Target, excisionase from Pseudomonadota: MSTGTAPKTYRWVKLSKHCEETGDTPDAVHARRRKRVWTDGVQCRLGPDGNLYINPEEYNTWVESQPQQLHAHAA

Starting antibody Fv, with heavy (HC) and light (LC) chains each numbered sequentially: VH: QVQLVQSGAEVKKPGASVKVSCKASGYTSIRPLVHWVRQAPGQGLEWMGRILFKSGNTKYAPRLQDRVTMTRDTSTSTVYMELSSLRSEDTAVYYCARRIHGLPALYWGQGTTVTVSS VL: DVVMTQSPLSLPVTLGQPASISCKSSQSLLDDEGDSWLHWFQQRPGQSPRRLIYKASNRDSGVPDRFSGSGSGTDFTLKISRVEAEDVGVYYCMQSYHDNHTFGQGTRLEIK

All structures and binding outcomes here were computed, not measured.

## Mutant 1: LC W37F + LC D99I

Framework residue LC W37 lay against target S16, C19, E20 and P26, while LC D99 in CDR-L3 hydrogen-bonded to target T25 near the like-charged D24. The double mutant ranked far lower than the starting design, which remained the current lead. It could not be placed reliably on the target, so neither replacement could be singled out.

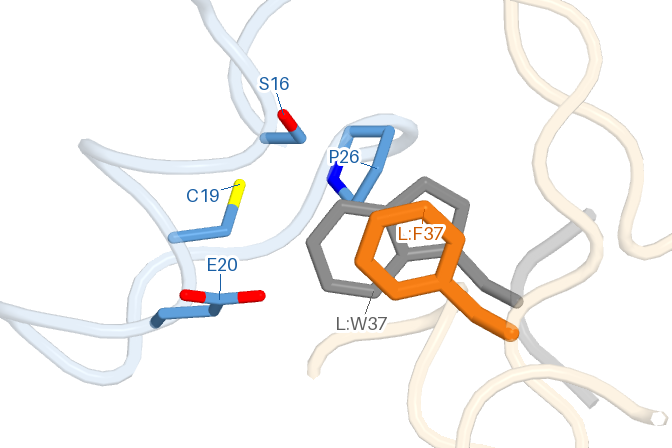
LC W37F beside target S16, C19, E20 and P26, with the old side chain gray, the new one orange and target residues blue. In every panel, a dashed line is a polar contact in that particular model; some don't hold up in repeat predictions, and the text doesn't count them.

## Mutant 2: LC Y97H

In CDR-L3, LC Y97 rested on target P26 and D27 and shared a backbone hydrogen bond with D27. Predicted binding was essentially unchanged with histidine, and tyrosine stayed. Histidine made the same contacts, suggesting that either flat ring suited this surface.

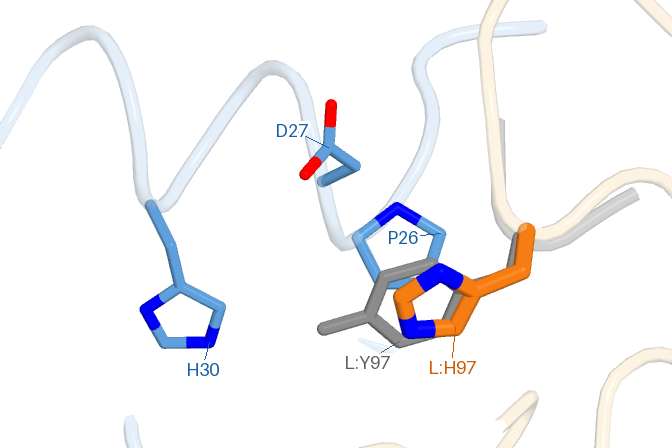
LC Y97H near target P26, D27 and H30.

## Mutant 3: HC S55L

HC S55 in CDR-H2 had no consistent contact with the target. Leucine gave much stronger predicted binding, and this mutant became the current lead. The new side chain settled against target helix residues N60, V63 and E64, and HC N57 also reached V63. Leucine probably covered nonpolar surface beyond serine's reach.

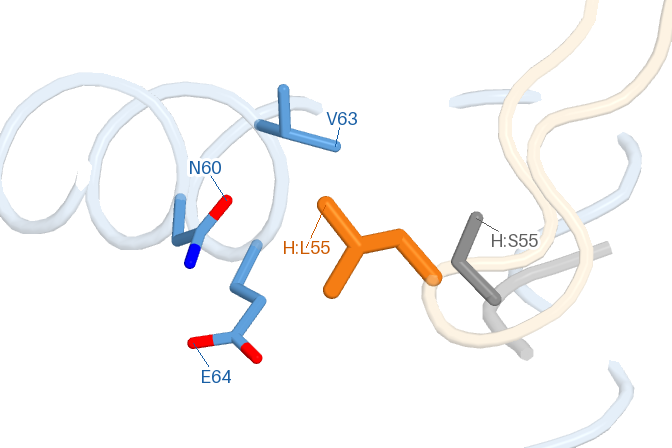
HC S55L with target N60, V63 and E64.

## Mutant 4: HC L55H

Histidine replaced the leucine lying along target N60, V63 and E64. The mutant scored below the current lead and was dropped. HC H55 hydrogen-bonded to target N60 and touched E64 but not V63, so a polar bond apparently did not make up for the lost hydrophobic contact.

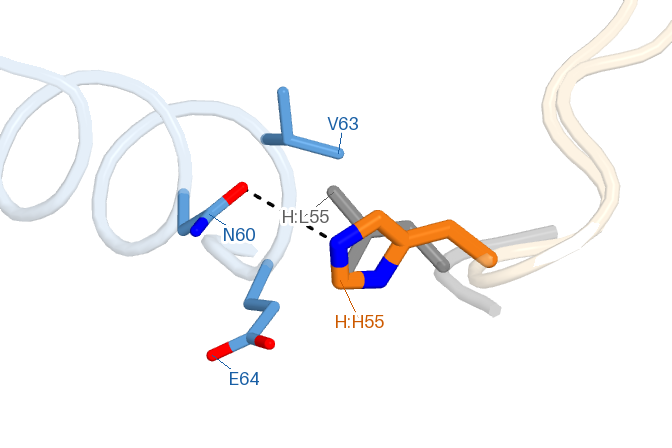
HC L55H with target N60, V63 and E64.

## Mutant 5: HC K54Y

HC K54, also in CDR-H2, made no lasting target contact. With tyrosine there, the design ranked about level with the current lead and was not adopted. Tyrosine found no steady partner either, which likely explained the tie.

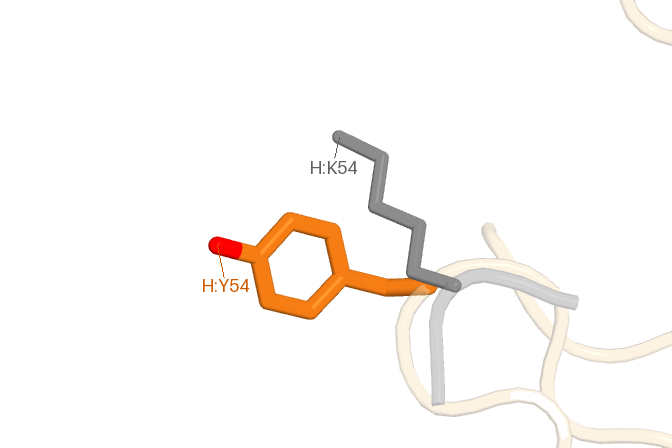
HC K54Y, with no target residue near enough to be drawn.

## Mutant 6: LC Y97L

Leucine took the place of the tyrosine that met target P26 and D27. Predicted affinity was much lower, so tyrosine was retained. LC L97 touched only P26, losing the backbone bond with D27, and LC E33 lost its bond to the backbone of target S16. Since histidine had been tolerated, a flat ring may have been needed to seat this loop.

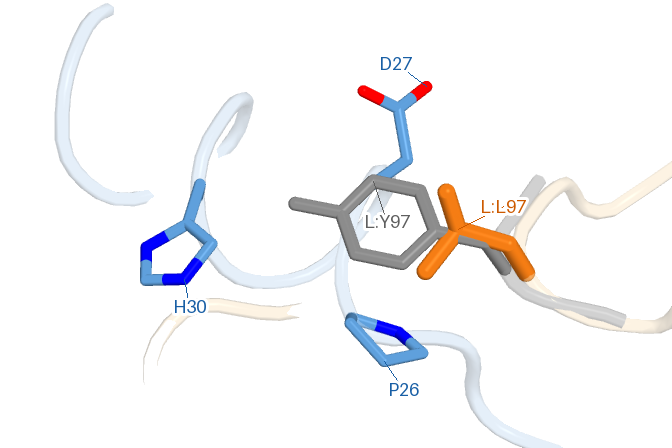
LC Y97L near target P26, D27 and H30.

## Mutant 7: HC L106E + LC E33D

HC L106 in CDR-H3 had no regular target partner. LC E33 in CDR-L1 touched target K14 and N51 and hydrogen-bonded to the L15 and S16 backbone and the S16 side chain. The pair scored about the same as the current lead and was not kept.

LC D33 preserved those bonds, suggesting that either carboxylate could cap the start of this target helix, while HC E106 stayed unengaged. Gains elsewhere (HC R99 with target E20, LC D35 with S16) may have offset losses (HC L33 with target T22, HC R50 with G23, HC L55 with N60).

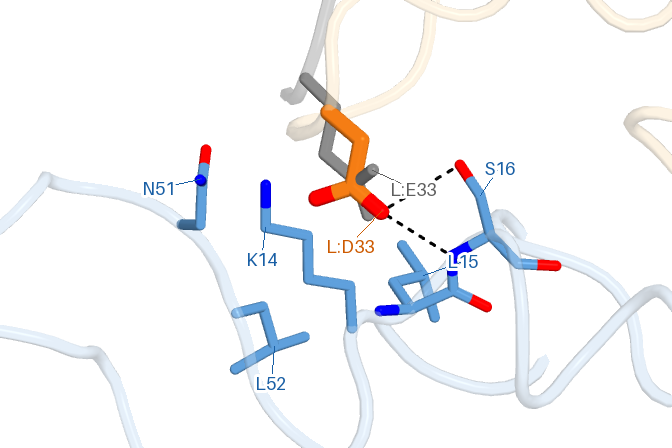
LC E33D among target K14, L15, S16 and N51.

## Mutant 8: HC L55F

HC L55, in contact with target N60, V63 and E64, became phenylalanine. This mutant ranked far below the current lead and was set aside. The ring reached the same residues, but HC R50 no longer lay against target G23, nor HC N57 against V63. Its bulk probably displaced the rest of CDR-H2.

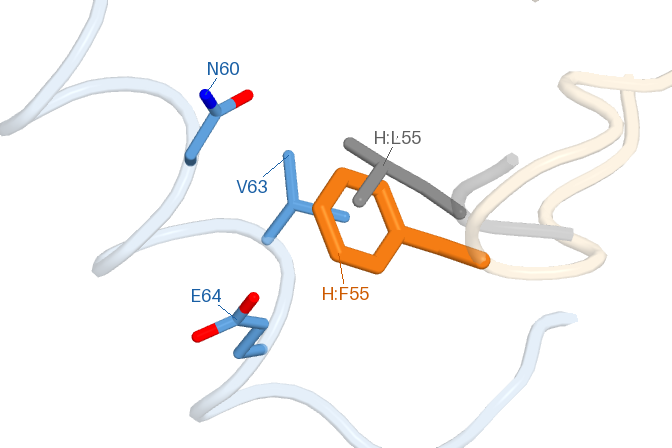
HC L55F with target N60, V63 and E64.

## Mutant 9: HC R50K

HC R50 in CDR-H2 leaned on target G23 and hydrogen-bonded to its backbone. Predicted binding was weaker with lysine, and arginine stayed. Lysine kept the bond but not the close fit. LC E33 gained contact with target S16, but HC R31 lost its salt bridge to target E21 and HC L33 parted from T22. Positive charge alone seemed insufficient without arginine's shape.

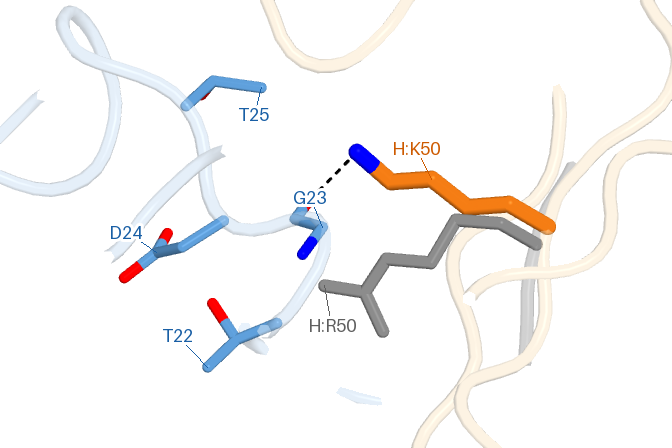
HC R50K beside target T22, G23, D24 and T25.

## Mutant 10: HC N57I

Isoleucine replaced the CDR-H2 asparagine that touched target V63. The result scored far below the current lead and was discarded. HC I57 still met V63, but HC L55 lost both target N60 and V63. The branched, nonpolar side chain may have pushed that leucine out of position.

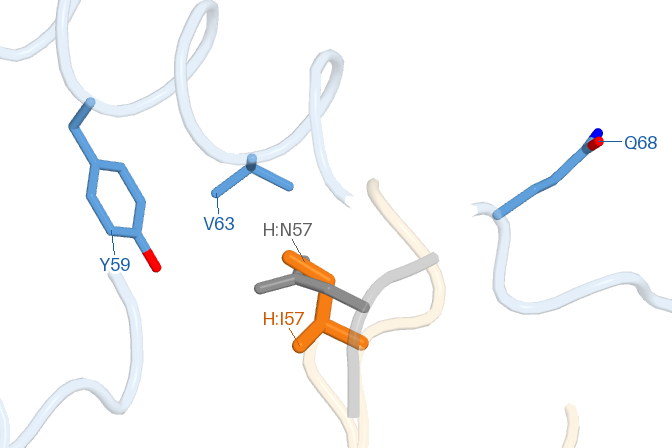
HC N57I near target Y59, V63 and Q68.

## Mutant 11: LC W37Y

LC W37, spanning target S16, C19, E20 and P26, became tyrosine. Predicted affinity was about the same, and tryptophan remained. The smaller ring reached only S16 and P26, and LC K55 lost its salt bridge to target E20. HC R99 came into contact with E20, perhaps compensating.

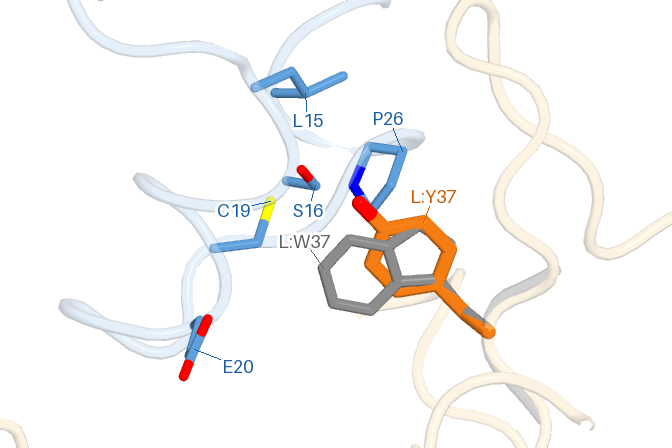
LC W37Y with target L15, S16, C19, E20 and P26.

## Mutant 12: HC P32A

HC P32 in CDR-H1 only grazed target E21. The alanine mutant ranked higher and became the current lead. Alanine had no steady target contact itself, but HC H101 in CDR-H3 gained a hydrogen bond to target E21. The benefit was probably indirect, with removal of the rigid proline letting nearby loops adjust.

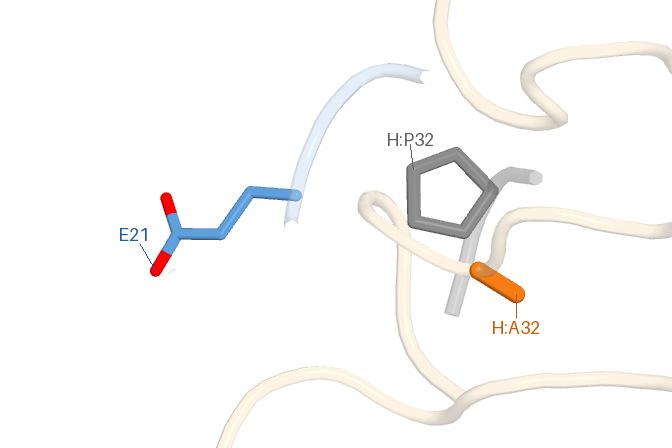
HC P32A near target E21.

## Mutant 13: HC N57L + LC D35T

In the current lead, HC N57 hydrogen-bonded to target Y59 and touched V63, while LC D35 in CDR-L1 just brushed target S16. Together the replacements gave weaker predicted binding, and neither was kept.

LC T35 remained marginal, and HC L57 retained V63 without the Y59 bond. HC L55 lost target N60, and HC L33 lost T22. The resemblance to mutant 10 hinted at a preference for asparagine, although the two replacements were not tested separately.

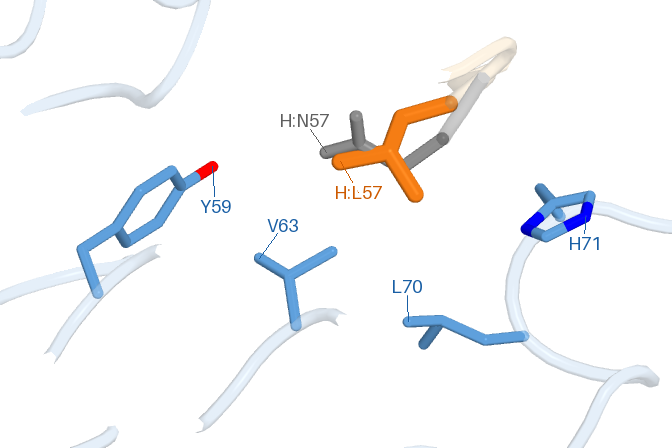
HC N57L near target Y59, V63, L70 and H71.

## Mutant 14: HC R50Y

Tyrosine replaced the arginine that sat against target G23 and bonded to its backbone. Predicted affinity was far lower, leaving the current lead in place. HC Y50 made the same contacts, so these did not explain the drop. Losing a positive charge near this acidic stretch of the target may have contributed.

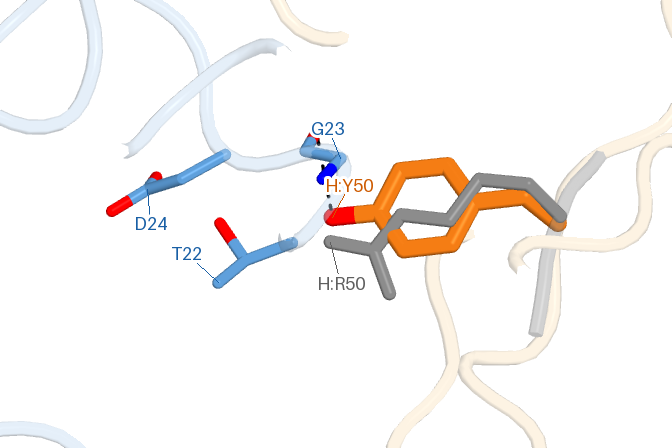
HC R50Y beside target T22, G23 and D24.

## Mutant 15: HC K54Y + HC I100E

HC K54 now skimmed target N60, and HC I100 in CDR-H3 had no persistent target contact. The double mutant scored above the current lead and replaced it.

HC Y54 lay against target N60 and hydrogen-bonded to it. HC E100 found no steady partner, but target E21 gained a salt bridge from HC R99 and a hydrogen bond from the HC G102 backbone. LC E33 also settled against target S16. HC K54Y alone had been neutral in mutant 5, before HC P32A, so the gain could have come from HC I100E, from tyrosine in its new setting, or from both.

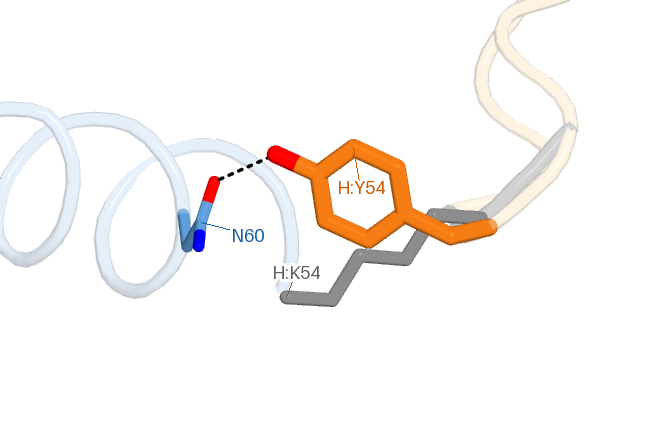
HC K54Y with target N60.

## Final design

Mutant 15 was the best overall and ranked far higher than the start. It carried HC P32A + HC K54Y + HC S55L + HC I100E, with the LC unchanged.

Sequence: VH: QVQLVQSGAEVKKPGASVKVSCKASGYTSIRALVHWVRQAPGQGLEWMGRILFYLGNTKYAPRLQDRVTMTRDTSTSTVYMELSSLRSEDTAVYYCARREHGLPALYWGQGTTVTVSS VL: DVVMTQSPLSLPVTLGQPASISCKSSQSLLDDEGDSWLHWFQQRPGQSPRRLIYKASNRDSGVPDRFSGSGSGTDFTLKISRVEAEDVGVYYCMQSYHDNHTFGQGTRLEIK

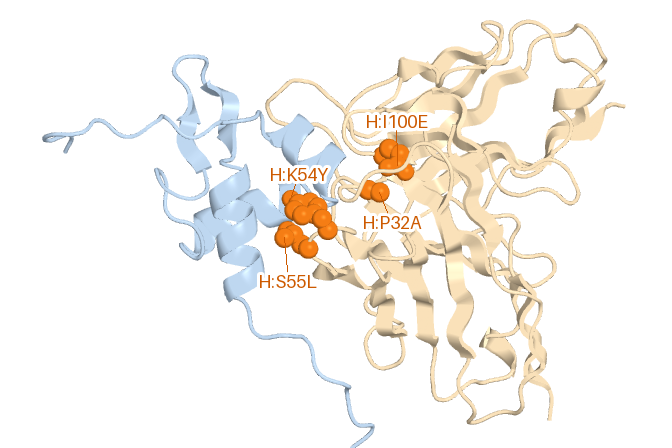
The final complex, with the target pale blue, the binder pale orange and side chains that differ from the start as orange spheres.

## What the predictions favored

Along the target helix from Y59 to E64, the predictions favored a medium-sized aliphatic side chain, HC L55, beside the small, polar HC N57. At target G23 they preferred HC R50, with HC L33 and HC L52 covering target T22. In the best design, the acidic target pair E20 and E21 was met by positive charges from HC R99 and LC K55 and hydrogen bonds from HC H101 and HC G102. Nearby, alanine outranked proline at HC 32.

The LC tolerated conservative replacements: glutamate or aspartate (tested only in a pair) at 33 facing target L15 and S16, tryptophan or tyrosine at 37 over target S16 and P26, and tyrosine or histidine at 97 against target P26 and D27.

The predictions argued against serine, histidine or phenylalanine at HC 55, isoleucine and possibly leucine at HC 57, lysine or tyrosine at HC 50, leucine at LC 97, and the combination LC W37F + LC D99I.